Client: My target is a copper-binding protein from Ramlibacter: MAAAFQVQVDAHALTLPVESQGAIQVAQATPPFVNAEVTEVDESAGLVTLQHEDIPNLNMPAMVMPFEVADKKMLQGLKAGDRIRAQFDTVDGKMLLIRLERAR

The starting design is an 88-residue minibinder: RRRRRLFRSLYSFLEYLKRNGPPEEVEVLDEMIDIVREAEEEDDEEEVVERLFEAVDRLSGAARQMLFRLLQSIRRQIRRARRRRRRR

Here is the predicted structure of the unmutated complex.
Amino acid sequence: MAAAFQVQVDAHALTLPVESQGAIQVAQATPPFVNAEVTEVDESAGLVTLQHEDIPNLNMPAMVMPFEVADKKMLQGLKAGDRIRAQFDTVDGKMLLIRLERAR
Amino acid sequence: RRRRRLFRSLYSFLEYLKRNGPPEEVEVLDEMIDIVREAEEEDDEEEVVERLFEAVDRLSGAARQMLFRLLQSIRRQIRRARRRRRRR
């Protein structure tokens, strides 16, 4: 088996692209949960309007904003007045609500 | 009168976009800020919003999407307040 010589070349070339691409992207910090109150829900459009605290990972101060959710099913049962904790992330230039939990 | 509360989040988000968004869109964002600032107490709020919708069409990406949604929310609030007044 003369694999040692060819394996060294192949492993070097294949390792660089995969290592730098995937590991760095995945290893970034998990978005913090942010407290918010629901002011309006549009379940069919996948939108929720939130009065939210500062969102540190978006550098966004507290305000009232409509957000698209990552999955419309996240809005099932949610109504105006509900208090939630939410995580936001920028995906391909979009600011998404990626997770929400009832805060009580 | 507290109609200016309708535009407070819009103003805050426009300033946010200027600081954190694409620099090529700053000119449109400044036009929108001017529309909000120059709105006089006499101006029809729904007409102000329609001018803002026209400016949004010149943006793209997340800025356009979020501003469009915010303007829709503001227009709903204006229409809700007008229904109370029309019942006389």

Where do they meet?

Consultant: Binder helices 1 and 4 lie against the target's stretch from Leu58 to Glu68, rich in methionine, and nearby residues including Met95. At the edge, binder Arg69 and Arg76 form salt bridges with target Glu68 and Glu40. Nothing here is measured: the structures and all effects on binding are predictions. Each design is compared with the best so far, the reference.

Client: Could Tyr16→Trp in helix 1 boost the binder's affinity?

Consultant: Yes, it is predicted to. Tyrosine hydrogen-bonds to the backbone of target Leu58 and rests against Asn59, Met60 and Met95. Tryptophan keeps that bond and both methionines, and adds a backbone bond to Asn59, while binder Ser9 gains packing on target Val64. The broader ring probably suits a spot that mixes greasy side chains with exposed backbone. This becomes the reference.

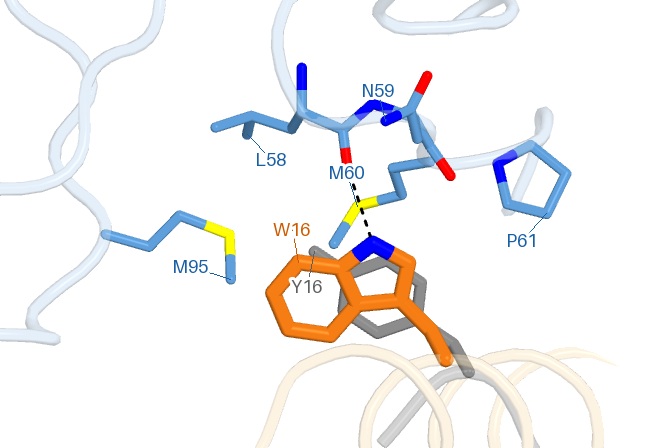
Tyr16→Trp, with the old side chain gray, the new one orange, and target Leu58, Asn59, Met60, Pro61 and Met95 blue. Only one of the repeated predictions is pictured each time, with dashes for its possible hydrogen bonds; some don't hold up in repeat predictions, and the text doesn't count them.

Client: Were the binder to carry Ser9→Phe, how would it fare?

Consultant: Far worse than the reference, by prediction. Serine, in helix 1, touches target Val64 and hydrogen-bonds to its backbone. With phenylalanine, the binder has no reliable placement. Losing the hydroxyl and crowding a close approach could both contribute.

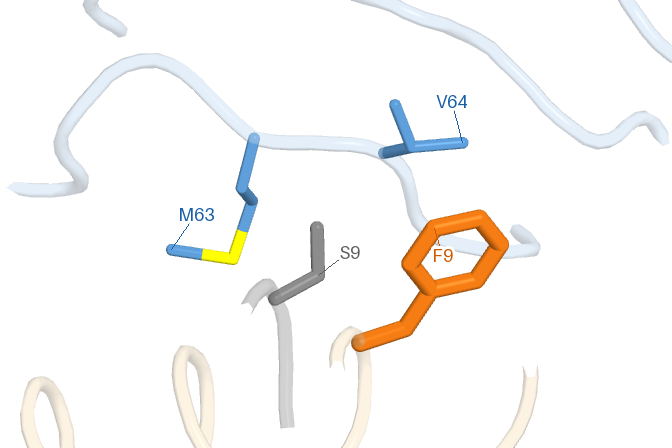
Ser9→Phe beside target Met63 and Val64.

Client: How's binding affected by Asp34→Ala?

Consultant: Hardly at all, in the prediction. Neither residue at this helix 2 position keeps contact with the target, so the reference stays.

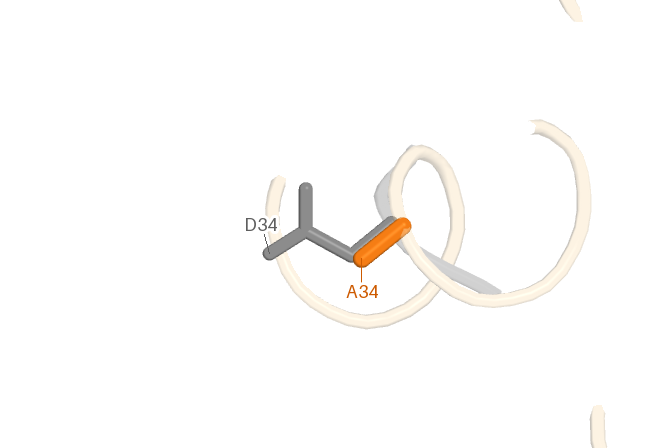
Asp34→Ala, with no target residue near enough to draw.

Client: What's the verdict on Ala62→Leu?

Consultant: Favourable: predicted binding improves. Alanine, in helix 4, only grazes target Gly93, whereas leucine reaches target Met95, plausibly burying more nonpolar surface. Binder Met66 and Arg69 also pick up packing on target Phe67 and Pro66, respectively. Leu62 joins Trp16 in the reference.

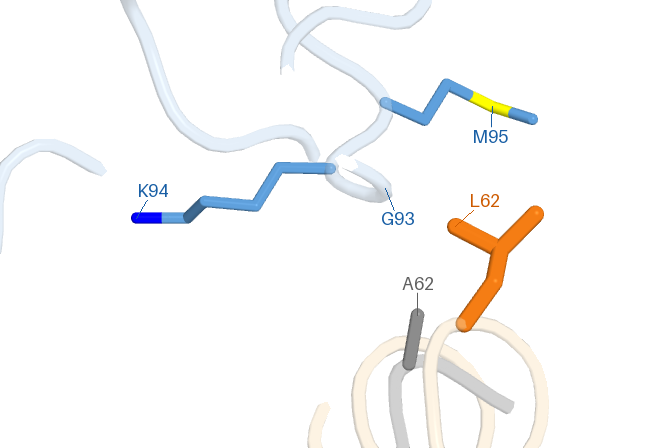
Ala62→Leu beside target Gly93, Lys94 and Met95.

Client: Could Phe68→Arg weaken the interaction?

Consultant: Unlikely; it is expected to stay similar. Although the position is on helix 4, neither the ring nor the arginine engages the target steadily. The reference keeps Phe68.

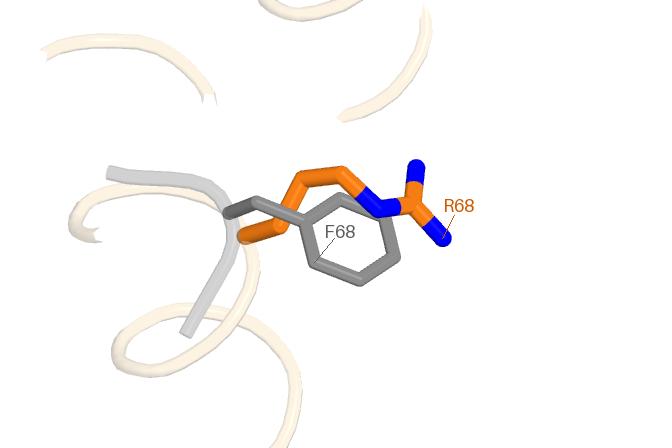
Phe68→Arg, with no target residue in drawing range.

Client: Is the Ser9→Gly version a better binder than the reference?

Consultant: No, it is predicted to be much poorer. Glycine loses the hydrogen bond and packing at target Val64 and merely brushes Met63, while binder Leu62 comes off target Met95. Crowding cannot explain this, which suggests the hydroxyl itself matters, though glycine may also loosen the helix.

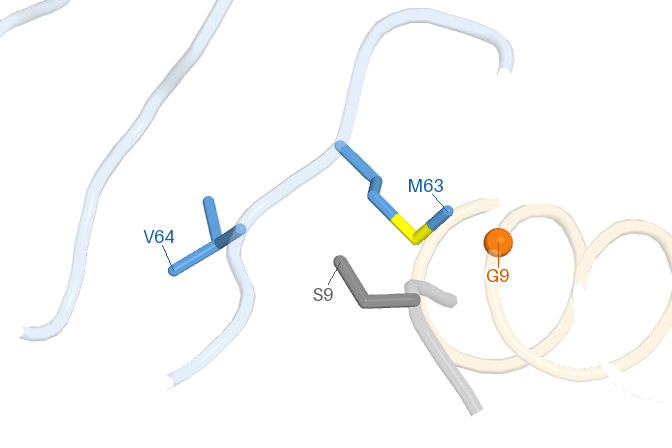
Ser9→Gly near target Met63 and Val64.

Client: Could Trp16→Leu strengthen binding?

Consultant: No, it likely reduces binding sharply, and the modelled placement becomes uncertain. Leucine is hydrophobic enough for target Met60 and Met95, but it is shorter and its side chain cannot donate a hydrogen bond to the backbone at Leu58 or Asn59. The site seems to favour a large ring bearing a donor, as both tyrosine and tryptophan have.

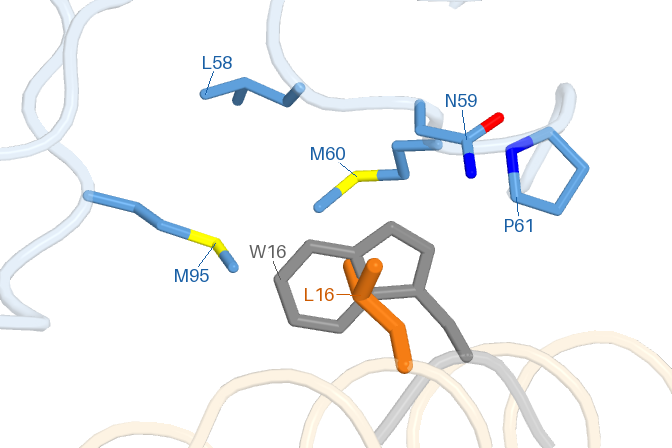
Trp16→Leu with target Leu58, Asn59, Met60, Pro61 and Met95.

Client: How would the binder fare with Gln65→Ser?

Consultant: Likely on par with the reference, by prediction. This helix 4 glutamine only skims target Glu68 and Lys94, and serine makes no lasting contact, so there seems little to lose. The edit is not kept.

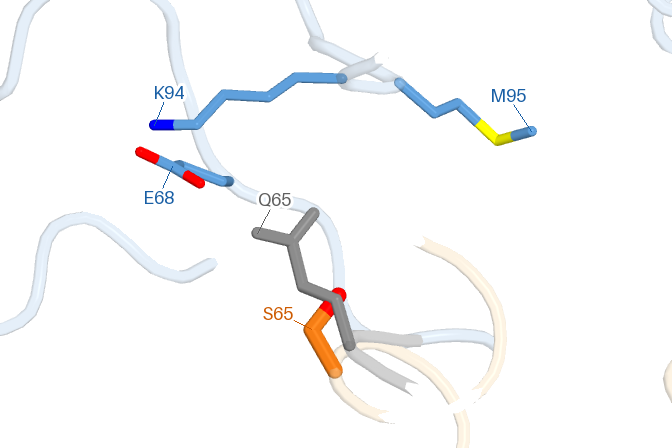
Gln65→Ser near target Glu68, Lys94 and Met95.

Client: What does Phe13→Val do to binding?

Consultant: It lowers predicted binding greatly. The phenylalanine on helix 1 nestles among target Met60, Met63 and Met65, whose flexible sulfur-bearing side chains pair well with aromatic rings. Valine reaches only Met63. Binder Met66 also loses target Phe67, and binder Leu70 loses target Met65, so the disturbance appears to spread to helix 4.

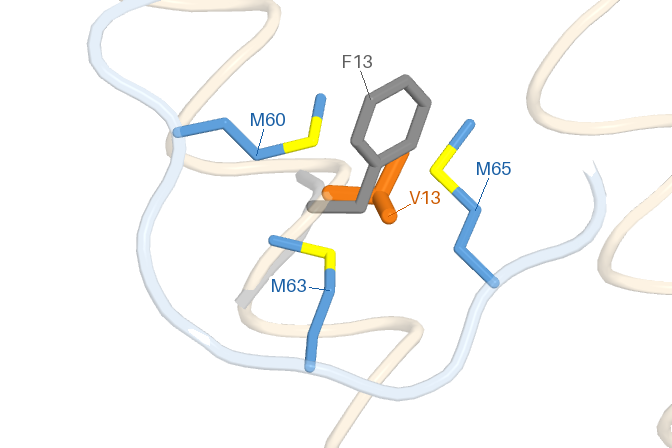
Phe13→Val among target Met60, Met63 and Met65.

Client: And the verdict on Ser73→Val?

Consultant: Favourable, with stronger computed binding. Serine, in helix 4, hardly reaches target Glu40; valine settles against target Pro66, whose ring is a natural partner for a small hydrophobe. Binder Arg5 and Leu6 gain packing on target Val64, while binder Ser12 loses target Met63, so a shift in seating may contribute. The reference now carries Trp16, Leu62 and Val73.

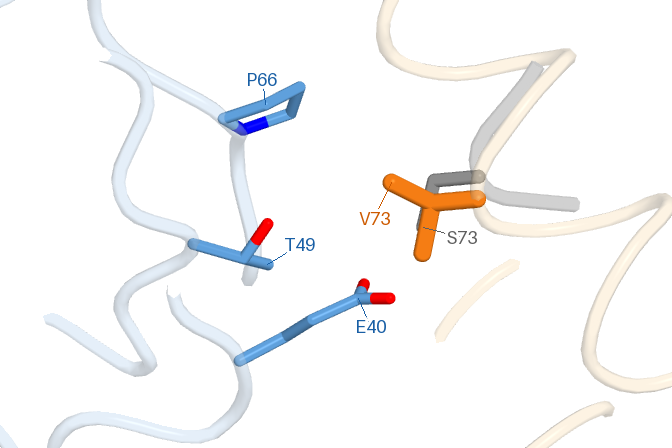
Ser73→Val beside target Glu40, Thr49 and Pro66.

Client: Could Arg82→Ala weaken the interaction?

Consultant: Unlikely; predicted binding holds level. This far along helix 4, neither side chain has a steady partner on the target. The reference is unchanged.

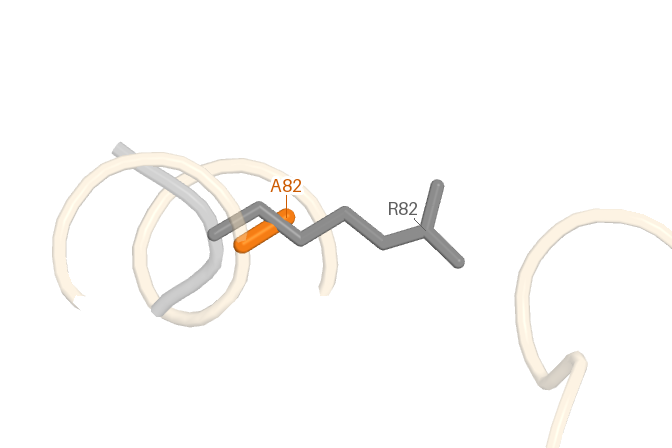
Arg82→Ala, with no target residue close enough to show.

Client: Does Ser9→Trp make a better binder than the reference?

Consultant: No, a poorer one in the prediction. Tryptophan lies against target Met63 and Val64, but the backbone hydrogen bond is gone, and binder Arg5 loses its packing on Val64. Added surface apparently cannot replace that bond. The contacts do not explain why the drop is milder than with phenylalanine, and the reference has changed in between.

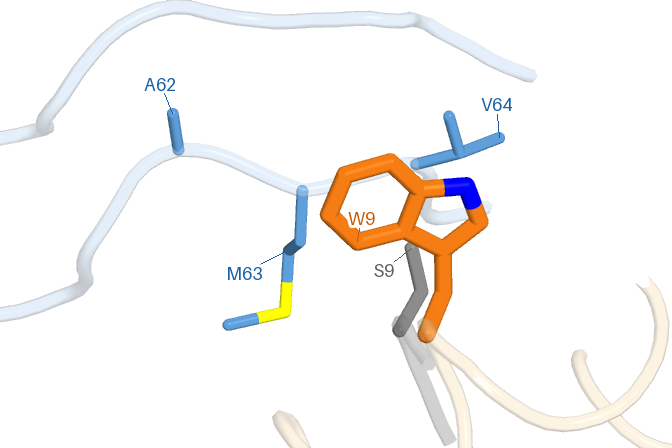
Ser9→Trp beside target Ala62, Met63 and Val64.

Client: Could Glu31→Arg boost affinity?

Consultant: No, predicted binding stays level. The charge reverses at a helix 2 position with no steady target contact before or after, so Glu31 stays.

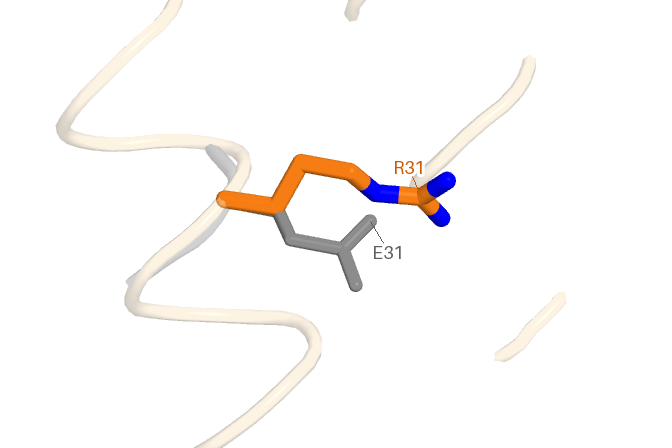
Glu31→Arg, with no target residue near enough to appear.

Client: Were the binder to carry Arg5→Thr, how would it compare?

Consultant: It is expected to match the reference. Arginine, early in helix 1, hydrogen-bonds to target Gln51 and leans on both it and Val64; threonine just grazes Val64. Those lost contacts seem to count for little, perhaps because water competes for an exposed hydrogen bond. The edit is not adopted.

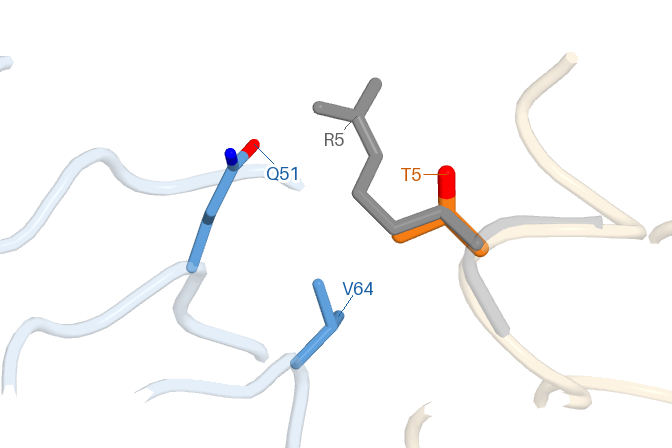
Arg5→Thr near target Gln51 and Val64.

Client: How's binding affected by Phe13→Thr?

Consultant: Negatively, the prediction says. Threonine holds target Met65 but gives up Met60 and Met63. Binder Ser12 picks up target Met63, while binder Met66 loses target Phe67. Like valine, threonine is probably too short to span the methionines; why it suffers less is unclear from the contacts.

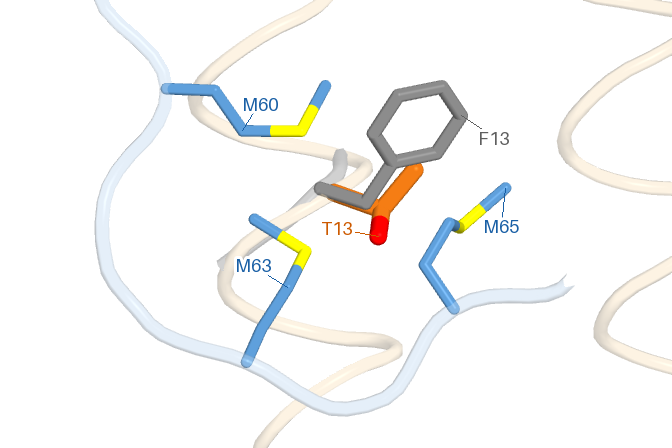
Phe13→Thr among target Met60, Met63 and Met65.

Client: What's the verdict on Val73→Lys?

Consultant: Unfavourable, with much weaker predicted binding. Lysine leaves target Pro66 for Thr49 and forms no salt bridge with nearby Glu40. A long, charged side chain seems to fit poorly where compact valine does well.

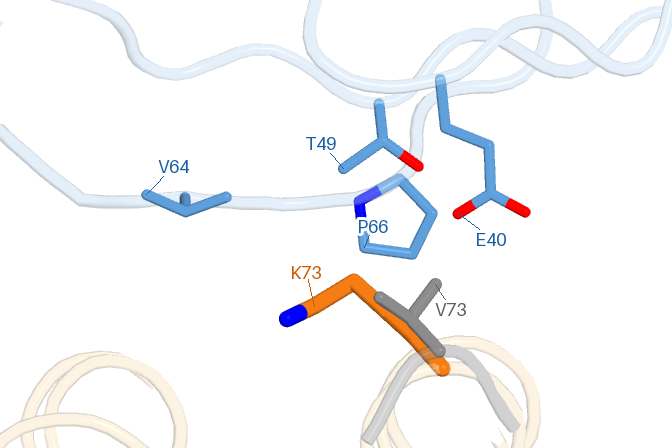
Val73→Lys with target Glu40, Thr49, Val64 and Pro66.

Client: Could Phe13→Lys weaken the interaction?

Consultant: Yes, it is predicted to weaken it severely, leaving no trustworthy bound arrangement. Lysine has length, but it would presumably bury a charge among the target methionines that surround the ring.

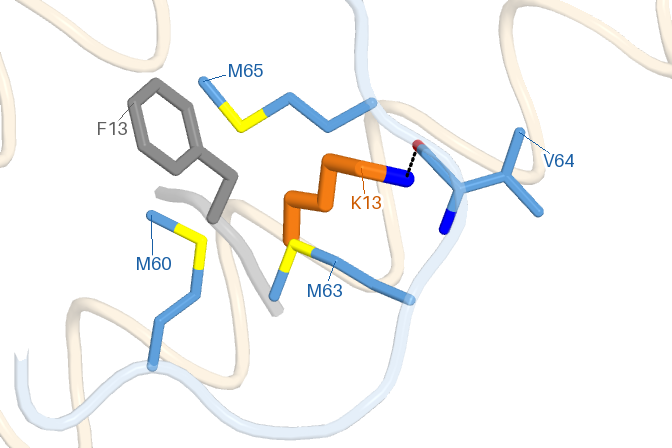
Phe13→Lys with target Met60, Met63, Val64 and Met65.

Client: Is the Arg19→Leu version better than the reference?

Consultant: No, they are predicted to be on par. This helix 1 arginine only brushes target Asn59 and Pro61, and leucine finds no steady contact, so its hydrophobicity apparently goes unused. The reference stands.

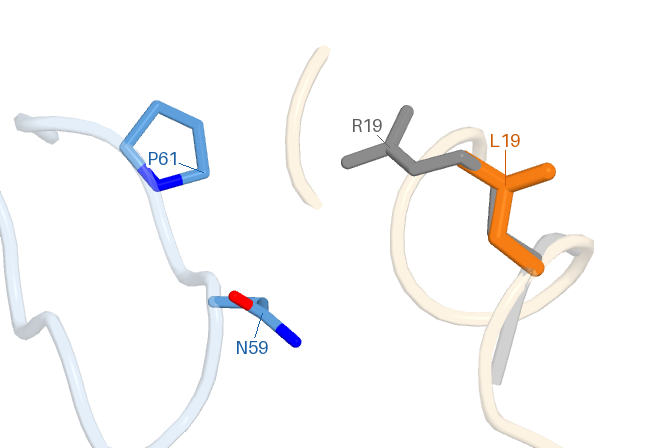
Arg19→Leu near target Asn59 and Pro61.

Client: Which design comes out best overall?

Consultant: The one with Tyr16→Trp/Ala62→Leu/Ser73→Val, predicted to bind far better than the start, with a confidently modelled interface. Its sequence is: RRRRRLFRSLYSFLEWLKRNGPPEEVEVLDEMIDIVREAEEEDDEEEVVERLFEAVDRLSGLARQMLFRLLQVIRRQIRRARRRRRRR

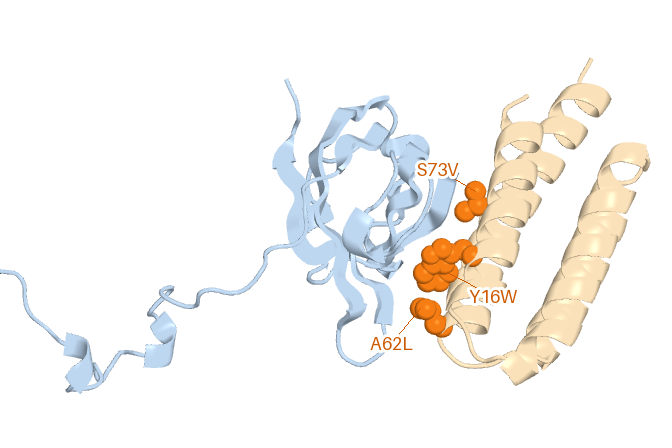
The whole final complex, target pale blue and binder pale orange, with side chains that differ from the start as orange spheres.

Client: So what does this target want from a binder?

Consultant: The predictions favour three anchors on binder helix 1: serine at 9 to hydrogen-bond with the backbone of target Val64, phenylalanine at 13 to span target Met60, Met63 and Met65, and tryptophan at 16 to cover target Met60 and Met95 while bonding to the backbone of Leu58 and Asn59.

On helix 4, they favour leucine at 62 against target Met95 and valine at 73 against target Pro66. Binder Met66 and Leu70 and the salt bridges from Arg69 and Arg76 persist, though no edit tests their worth.

They argue against glycine or bulky rings at binder position 9, short or charged side chains at 13, leucine at 16 and lysine at 73. The edits at binder positions 5, 19, 31, 34, 65, 68 and 82 leave predicted binding about level, so those look like the places with room to vary.